# Shaping a nanobody against a WYL domain protein

The target is a WYL domain-containing protein from Cloacibacterium sp., possibly a single domain of it.

Target sequence: MTLQEIQAAIEEHGNNFVQITFLNGSIIRCVLRDAYPAHPNDPRGYTEPYFYVTRIDVDQNPIEKFNCSEVQEIEAI

Starting nanobody (VHH): QVQLVETGGGLVQAGGSLRLSCAASGNISSIDIMGWFRQAPGKQRELVAAITRDGNKLYADSVKGRFTISRDNTKGSVYLQMNSLKPEDTAVYYCAALLFIGTTRATRYWGRGTQVTVSS

This is the structural model for those sequences.
């Protein structure tokens, strides 16, 4: 998905649970947080648009970052 | 800091019901997501149910239709009504609270757990 599509999903779903299907076929259940544009010269190496989620299906660190391009679909649960 | 205390566990026959309660204390206004996890001996801790501040609910497939999560934001309490219990539901049940701290941080707190034993 694009940055704009991820931003629209954040606005649509708010703090509700969603399911994300990734291009590699993996699936997570989470709450969408914030999305950010890429910067071409980012010293951290964030060269693609990215977003954060709060994971609820894991035992450890609940905040995770993904590139927008990894996402196939976001659905309400 | 947040502290979580579970109550309502015990021994019950298959087909029976139990209601778990979890009381939060401390900085309860910062709690975003509350939920229940369970761990059977020799297994990984797994999500059972979760509920957002706004009342949006999520269930593990194994418990859908049998368990109901609910929440009281004013008291900082979360509840799990467990109906049609099976021996497979035997586990220690843990209350969990997730506090969102800014844009990229969260902290998860765990209760001590309460034993649920379902006899055949």
């Amino acid at each position: 998905m694009t940055l704009q599509e991820i931003q629209a999903a954040i606005e649509e779903h708010g703090n509700n649970f969603v399911q994300i299907t990734f291009l590699n076929g993996s699936i997570i259940r989470c709450v969408l947080r914030d999305a950010y544009p890429a910067h071409p010269n980012d010293p951290r190496g964030y060269t693609e648009p990215y977003f954060y989620v709060t994971r609820i299906d894991v035992d450890q660190n609940p905040i995770e970052k993904f590139n927008c391009s990894e996402v196939q679909e976001i659905e309400a649960i | 800091q947040v502290q979580l205390v579970e109550t309502g566990g015990g021994l019950v026959q298959a087909g029976g019901s139990l209601r778990l309660s979890c009381a939060a204390s401390g900085n309860i206004s910062s709690i975003d997501i509350m939920g229940w996890f369970r761990q059977a001996p020799g297994k990984q801790r797994e999500l059972v149910a979760a509920i957002t501040r706004d009342g949006n609910k999520l269930y593990a497939d194994s418990v859908k239709g049998r368990f109901t999560i609910s929440r009281d934001n004013t008291k900082g309490s979360v509840y799990l009504q467990m109906n049609s219990l099976k021996p497979e539901d035997t586990a220690v049940y843990y209350c969990a609270a997730l506090l969102f701290i800014g844009t990229t941080r969260a902290t998860r707190y765990w209760g001590r757990g309460t034993q649920v034993t379902v006899s055949s």

Residues are numbered sequentially along each chain, without an antibody numbering scheme. Every structure and binding effect here is computed, not measured.

## The site

In the starting model, the nanobody's first two binding loops, CDR1 and CDR2, gather around target Phe17 and Ile56. The third, CDR3, lies across strands bearing target Arg33, Tyr52, Thr54 and Ile63. The nanobody's framework meets an acidic target loop containing Asp57 and Asp59.

Each variant is built on, and compared with, the baseline: the best design so far.

## Ile33 to Thr, Leu58 to Arg and Thr104 to Ile

What happens when two hydrophobic side chains turn polar and a polar one turns hydrophobic?

Prediction: The variant ranks far worse. In the baseline, binder Ile33 and Leu58 both rest against target Phe17 and Ile56, while binder Thr104 meets target Tyr52. The variant cannot be placed reliably on the target. Disrupted hydrophobic packing is a plausible cause, though this result cannot single out a mutation.

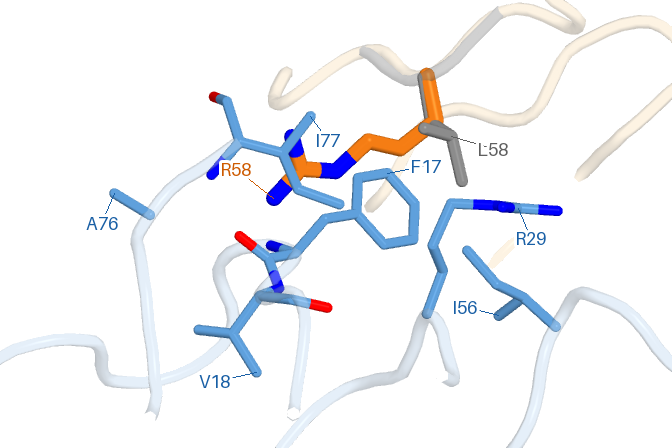
Leu58 to Arg, laid onto the baseline pose near target Phe17, Arg29, Ile56 and Ile77, with the old side chain gray, the new one orange and target residues blue. The close-ups each come from a single predicted structure, whose polar contacts are dashed; a bond that most other predictions lack is treated as absent in the text.

## Asn56 to Phe, Leu58 to Phe and Ala106 to Gly

How do two aromatic rings in CDR2 and a glycine in CDR3 fare?

Prediction: Predicted binding is reduced. Binder Phe58 keeps leucine's partners, but Phe56 cannot make asparagine's hydrogen bond to the backbone of target Phe17. Binder Gly106 lacks the methyl group that leans on target Ile63. Either loss might outweigh the new contacts with target Asn15.

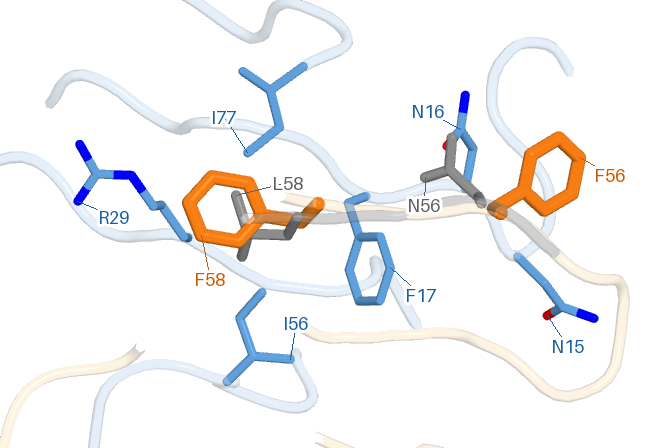
Leu58 to Phe and Asn56 to Phe, with target Asn15, Asn16, Phe17 and Ile56.

## Thr103 to Val

Does swapping a hydroxyl for a methyl group in CDR3 matter?

Prediction: Predicted binding is essentially unchanged. Binder Thr103 only grazes target Asp34 and Tyr36, whereas valine settles against target Tyr36 and Tyr52. A nonpolar side chain suits those rings, but the contacts bring no clear gain, and the baseline keeps threonine.

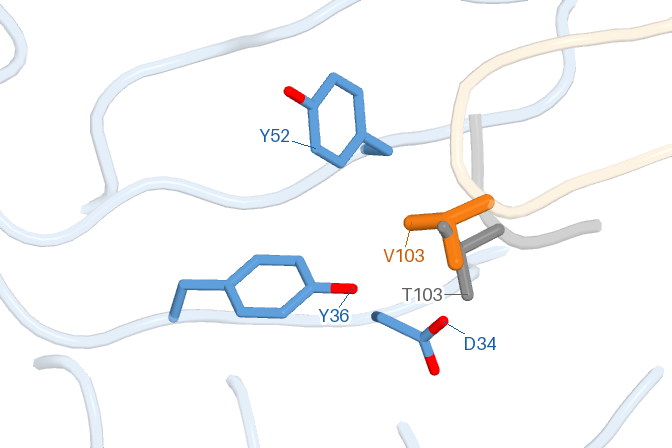
Thr103 to Val, with target Asp34, Tyr36 and Tyr52.

## Arg105 to Asp

What does reversing a charge in CDR3 do?

Prediction: The variant ranks about the same and is not kept. Either side chain only brushes target Ile63, suggesting that the charge here has little to interact with.

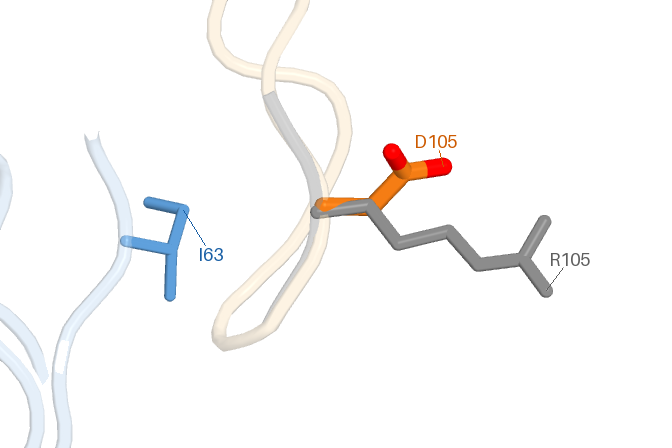
Arg105 to Asp, beside target Ile63.

## Ala50 to Arg and Thr52 to Val

How does CDR2 respond to an arginine and a valine?

Prediction: Predicted affinity is much lower. Binder Ala50 and Thr52 both lie against target Phe17, and after the changes no dependable binding pose emerges. Valine is close to threonine in size, so crowding by the long, charged arginine seems the likelier cause, although neither is tested alone.

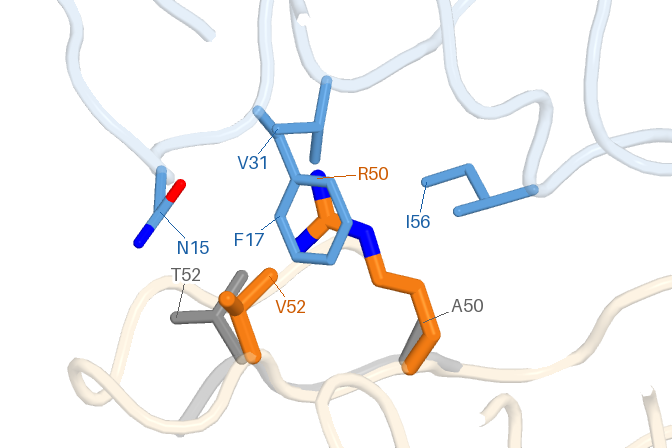
Ala50 to Arg and Thr52 to Val, laid onto the baseline pose near target Phe17, Val31 and Ile56.

## Leu58 to Arg

What does this CDR2 mutation do by itself?

Prediction: The nanobody is predicted to bind far more weakly. Binder Leu58 nestles among target Phe17, Arg29, Ile56 and Ile77, and replacing it is enough to leave the pose uncertain. Arginine probably forces a charge into a largely hydrophobic patch, next to the target's own positive Arg29. This mutation could account for the first variant's result.

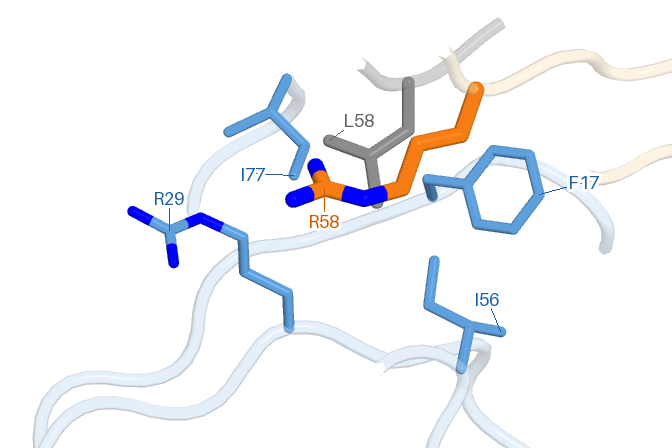
Leu58 to Arg, with target Phe17, Arg29, Ile56 and Ile77.

## Asn56 to Gln and Ile101 to Leu

What comes of a longer amide in CDR2 and a differently branched side chain in CDR3?

Prediction: Predicted binding is improved, and both mutations enter the baseline. Binder Gln56 preserves the packing against target Asn16 and Phe17 and the hydrogen bond to the latter's backbone. Binder Leu101 only skims target Arg33, but its neighbours engage: Phe100 reaches target Asn15 and Val31, and the Gly102 backbone hydrogen-bonds to target Arg33. A better-seated CDR3 may explain the gain, even as binder Ile33 slips off target Ile56.

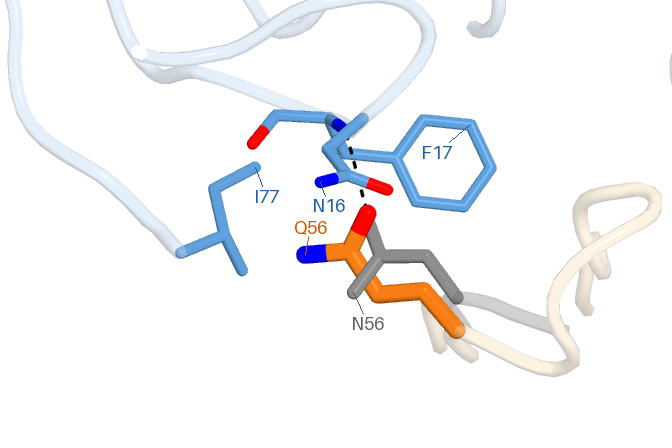
Asn56 to Gln, with target Asn16, Phe17 and Ile77.

## Thr52 to His, Leu58 to Met and Arg105 to Ala

What if CDR2 gains a ring and a flexible chain while CDR3 sheds a charge?

Prediction: The modelled interface deteriorates. Binder His52 adds target Asn15 to its contact with target Phe17, and binder Met58 retains leucine's partners. In CDR3, position 105 loses the backbone hydrogen bond it makes to target Arg33 in this baseline, and Phe100 leaves target Asn15. Those losses, or a poorer fit in CDR2, may be responsible.

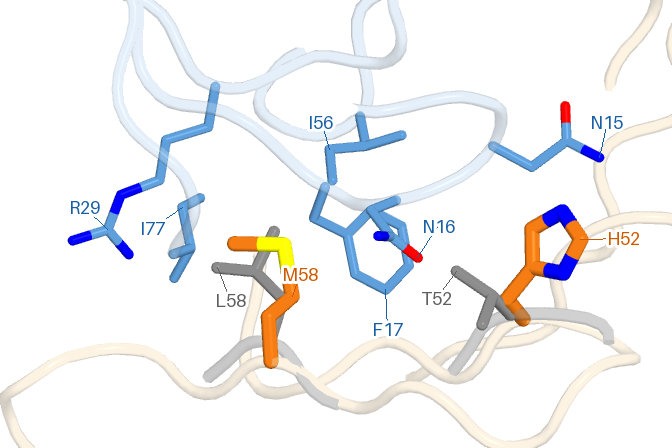
Leu58 to Met and Thr52 to His, with target Asn15, Phe17, Arg29 and Ile56.

## Thr52 to Asn, Leu99 to Val and Thr103 to Val

How does an amide in CDR2 combine with two valines in CDR3?

Prediction: The variant ranks better, and all three mutations carry forward. Binder Asn52 stays against target Phe17 and adds a hydrogen bond to target Asn16. Binder Val103 extends threonine's contact with target Asp34 to the rings of target Tyr36 and Tyr52. Binder position 99 has no consistent partner before or after. Since Val103 alone makes no clear difference on the starting design, the gain may depend on its companions or the changed baseline.

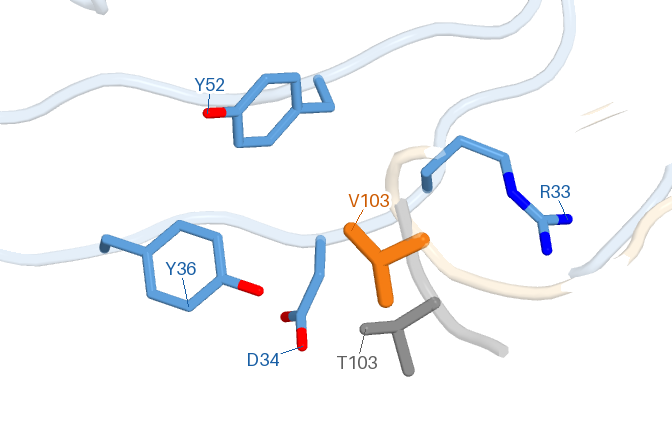
Thr103 to Val, with target Arg33, Asp34, Tyr36 and Tyr52.

## Ile33 to Val

What is the effect of trimming one carbon from this CDR1 residue?

Prediction: Predicted affinity is higher, and Val33 joins the baseline. It touches target Phe17 and Ile56 just as isoleucine does, while binder Gly102 loses its hydrogen bond to target Arg33. The contacts do not explain the gain; perhaps the smaller side chain fits more comfortably.

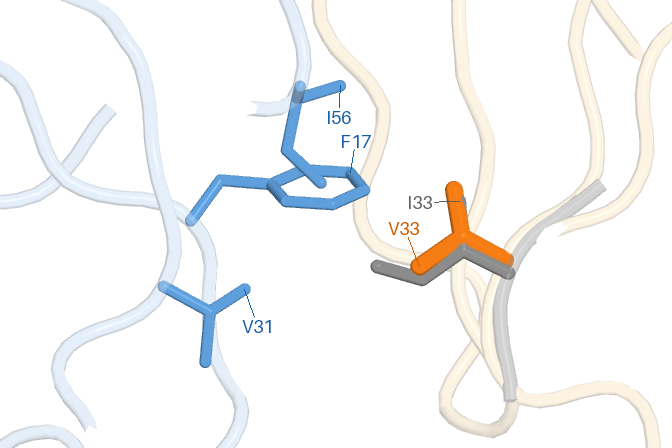
Ile33 to Val, with target Phe17, Val31 and Ile56.

## Val33 to Tyr, Asp54 to Ser and Val103 to Ala

What follows from a larger residue in CDR1 and smaller ones in CDR2 and CDR3?

Prediction: Predicted binding is sharply reduced. Binder Tyr33 reaches target Val31 and hydrogen-bonds to the backbone of target Asn15, but binder Ala50 comes away from target Phe17. Binder Ala103 gives up target Tyr36 and Tyr52, while Ser54 stays at the margin. The bulky tyrosine may wedge the surfaces apart, and new CDR3 backbone hydrogen bonds to target Arg33 evidently do not compensate.

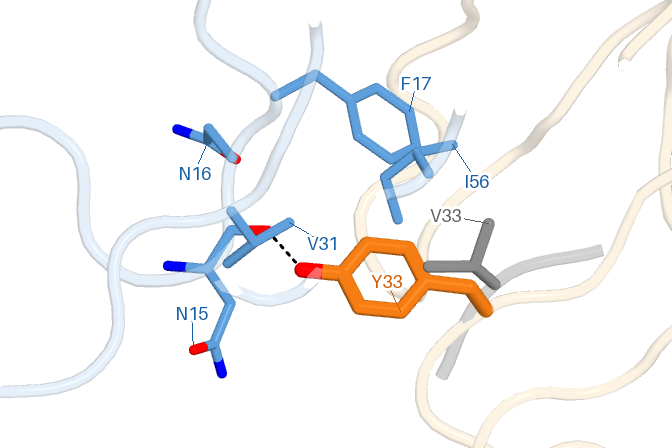
Val33 to Tyr, with target Asn15, Phe17, Val31 and Ile56.

## Asp54 to Gly, Arg105 to Glu and Thr107 to Tyr

Do altered charges in CDR2 and CDR3, plus a new ring, shift the result?

Prediction: Predicted affinity is about the same, so the baseline stands. Binder Gly54 and Tyr107 have no lasting target partner, and Glu105 remains at the fringe of target Ile63. These positions probably tolerate the changes because they hardly take part in the interface.

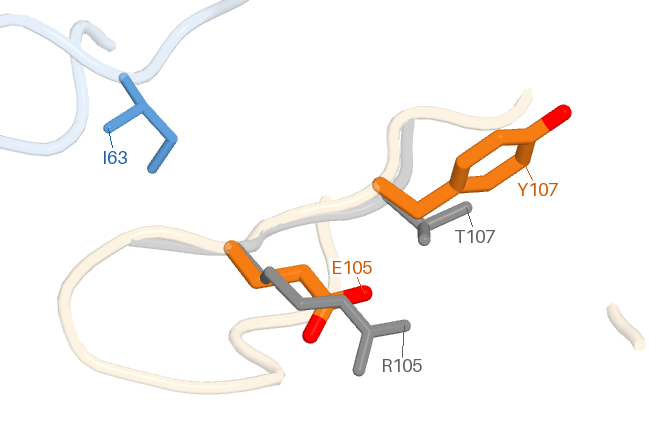
Arg105 to Glu and Thr107 to Tyr, with target Ile63.

## Gly102 to Phe and Ala106 to Gly

What happens when CDR3 loses one glycine and gains another?

Prediction: This pair ranks far worse. Binder position 102 only grazes target Arg33 either way, and Gly106 loosens the contact with target Ile63. Such modest changes do not explain so large a drop. The loop may need glycine's backbone freedom at 102 and alanine's greater rigidity at 106.

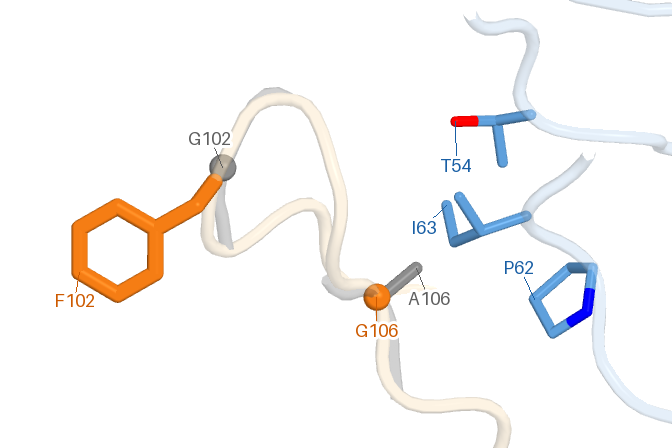
Ala106 to Gly and Gly102 to Phe, with target Thr54, Pro62 and Ile63.

## Val33 to Ile, Asp54 to His and Thr104 to Leu

How does a larger side chain in each loop play out?

Prediction: The variant is predicted to bind more weakly. All three positions keep their partners, although binder Val103 trades target Tyr52 for target Arg33. Restoring binder Ile33 undoes a mutation that helps on its own, which probably contributes.

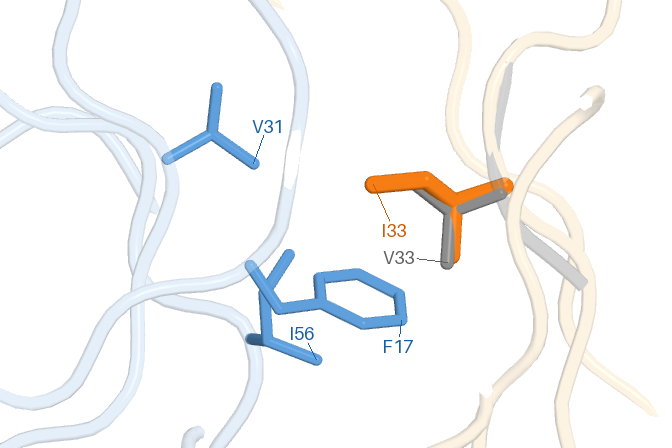
Val33 to Ile, with target Phe17, Val31 and Ile56.

## Leu58 to Val and Arg108 to Asn

What does shortening a side chain in both CDR2 and CDR3 do?

Prediction: Predicted affinity is lower. Binder Val58 no longer reaches target Ile56, and binder Asn108 lacks arginine's hydrogen bonds to the backbone of target Arg55 and Val58. The salt bridge from binder Arg45 to target Asp59 also disappears. Either replacement may simply be too short.

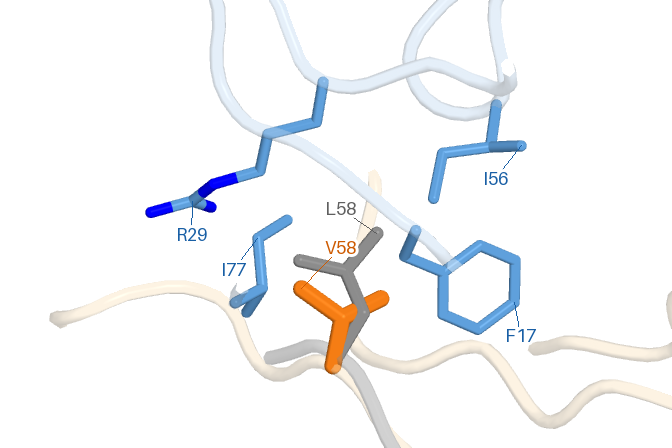
Leu58 to Val, with target Phe17, Arg29, Ile56 and Ile77.

## Leu98 to Ile and Phe100 to Ile

How do two isoleucines fare in CDR3?

Prediction: The variant ranks worse. Binder position 98 shifts from target Thr54 to target Ile56, and binder Ile100 keeps target Arg33 and Thr54 but misses Val31. Binder Arg45 again loses its salt bridge. Isoleucine, branched close to the backbone, may cover these strands less well.

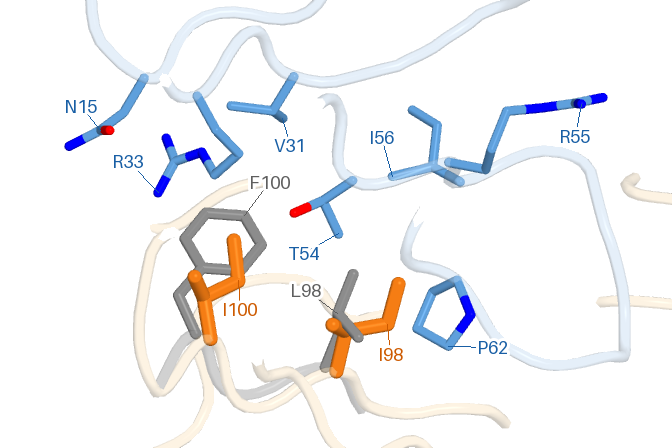
Phe100 to Ile and Leu98 to Ile, with target Val31, Arg33, Thr54 and Ile56.

## Ile51 to Leu and Gln56 to Ile

What if CDR2 takes a leucine and exchanges an amide for a hydrocarbon?

Prediction: The modelled interface deteriorates. Binder position 51 stays marginal, while Ile56 in the binder loses glutamine's close contact with target Asn16 and Phe17, including the backbone hydrogen bond. Together with the earlier Phe56 variant, this suggests that an amide suits the position, though neither mutation is isolated.

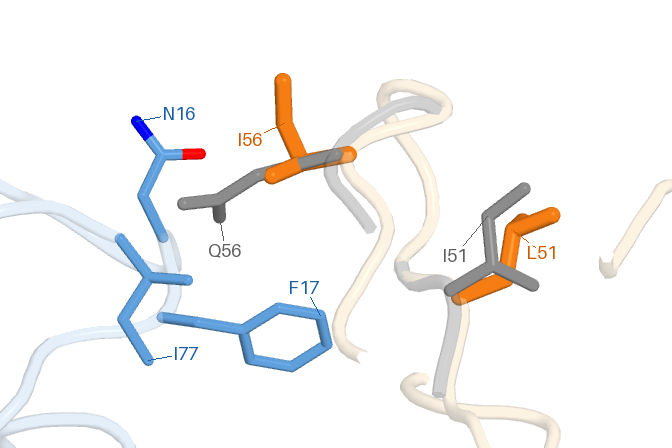
Gln56 to Ile and Ile51 to Leu, with target Asn16, Phe17 and Ile77.

## Lys57 to Ser and Arg108 to Gln

Does removing a positive charge from both CDR2 and CDR3 matter?

Prediction: Predicted binding is effectively unchanged, and neither mutation is kept. Binder position 57 remains peripheral. Binder Gln108 hydrogen-bonds to the backbone of target Val58 and Gln60 and rests on target Pro62, apparently standing in for arginine. The salt bridge from binder Arg45 is lost here too, so its loss need not be decisive.

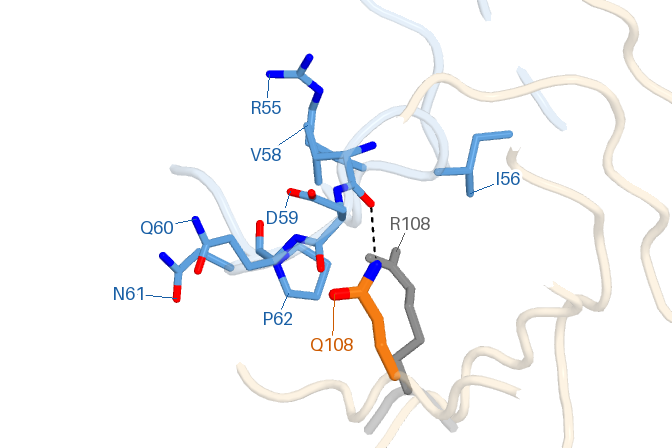
Arg108 to Gln, with target Arg55, Val58, Gln60 and Pro62.

## Phe100 to Met

What happens when a flexible chain replaces this CDR3 ring?

Prediction: The nanobody is predicted to bind more weakly. Binder Phe100 spans target Val31, Arg33 and Thr54, of which methionine retains only Arg33. A salt bridge from binder Asp32 to that arginine does not make up the difference. The broad, flat ring appears better suited to covering these strands.

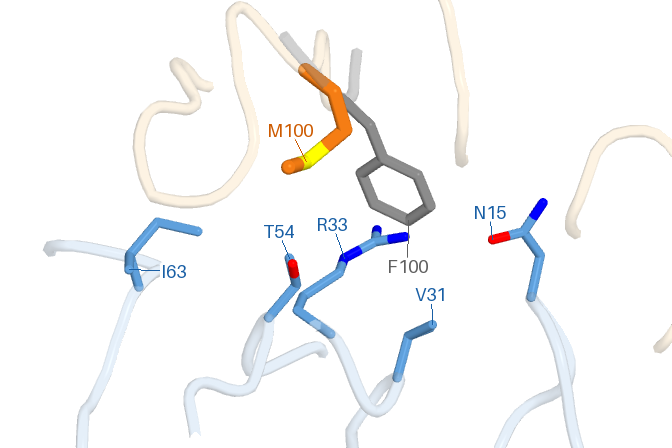
Phe100 to Met, with target Val31, Arg33 and Thr54.

## The final design

The best design carries Ile33 to Val, Thr52 to Asn, Asn56 to Gln, Leu99 to Val, Ile101 to Leu and Thr103 to Val. Each change is conservative, yet together they rank far better than the start, with a confidently modelled interface.

Final sequence: QVQLVETGGGLVQAGGSLRLSCAASGNISSIDVMGWFRQAPGKQRELVAAINRDGQKLYADSVKGRFTISRDNTKGSVYLQMNSLKPEDTAVYYCAALVFLGVTRATRYWGRGTQVTVSS

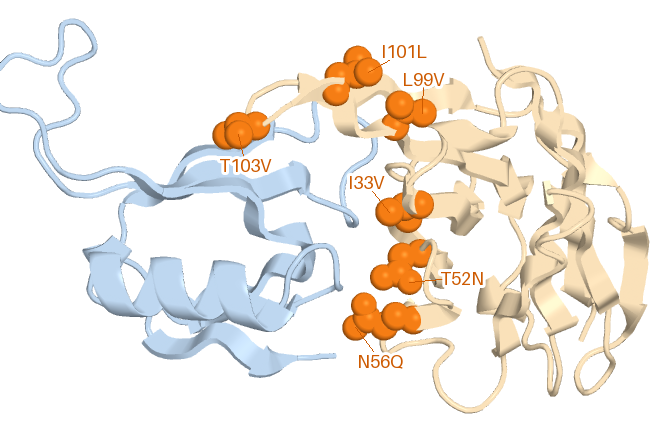
The final complex, with the target pale blue, the binder pale orange and side chains that differ from the start as orange spheres.

## What this target wants

The predictions favor a snug enclosure of target Phe17 and Ile56, built from a small Ala50, a compact Val33 and a hydrophobic Leu58 on the binder. At its polar rim they favor binder amides, Asn52 and Gln56, the latter hydrogen-bonding to the target backbone.

In CDR3, they favor an aromatic Phe100 over target Val31, Arg33 and Thr54, with binder Leu98 alongside. Binder Val103 meets the target's tyrosines, and binder Ala106 meets target Ile63. Binder position 108 appears to need a long hydrogen-bond donor, arginine or glutamine, to reach the backbone around target Val58, while framework Phe37, Arg45, Leu47 and Trp110 cradle that acidic loop.

Single mutations support the preferences at binder positions 33, 58 and 100; the rest are inferred from combinations and modelled contacts. The predictions argue most clearly against arginine at binder position 58 and against losing the ring at 100. More tentatively, they disfavor bulk at 33, 50 or 102, a nonpolar residue at 56 and glycine at 106.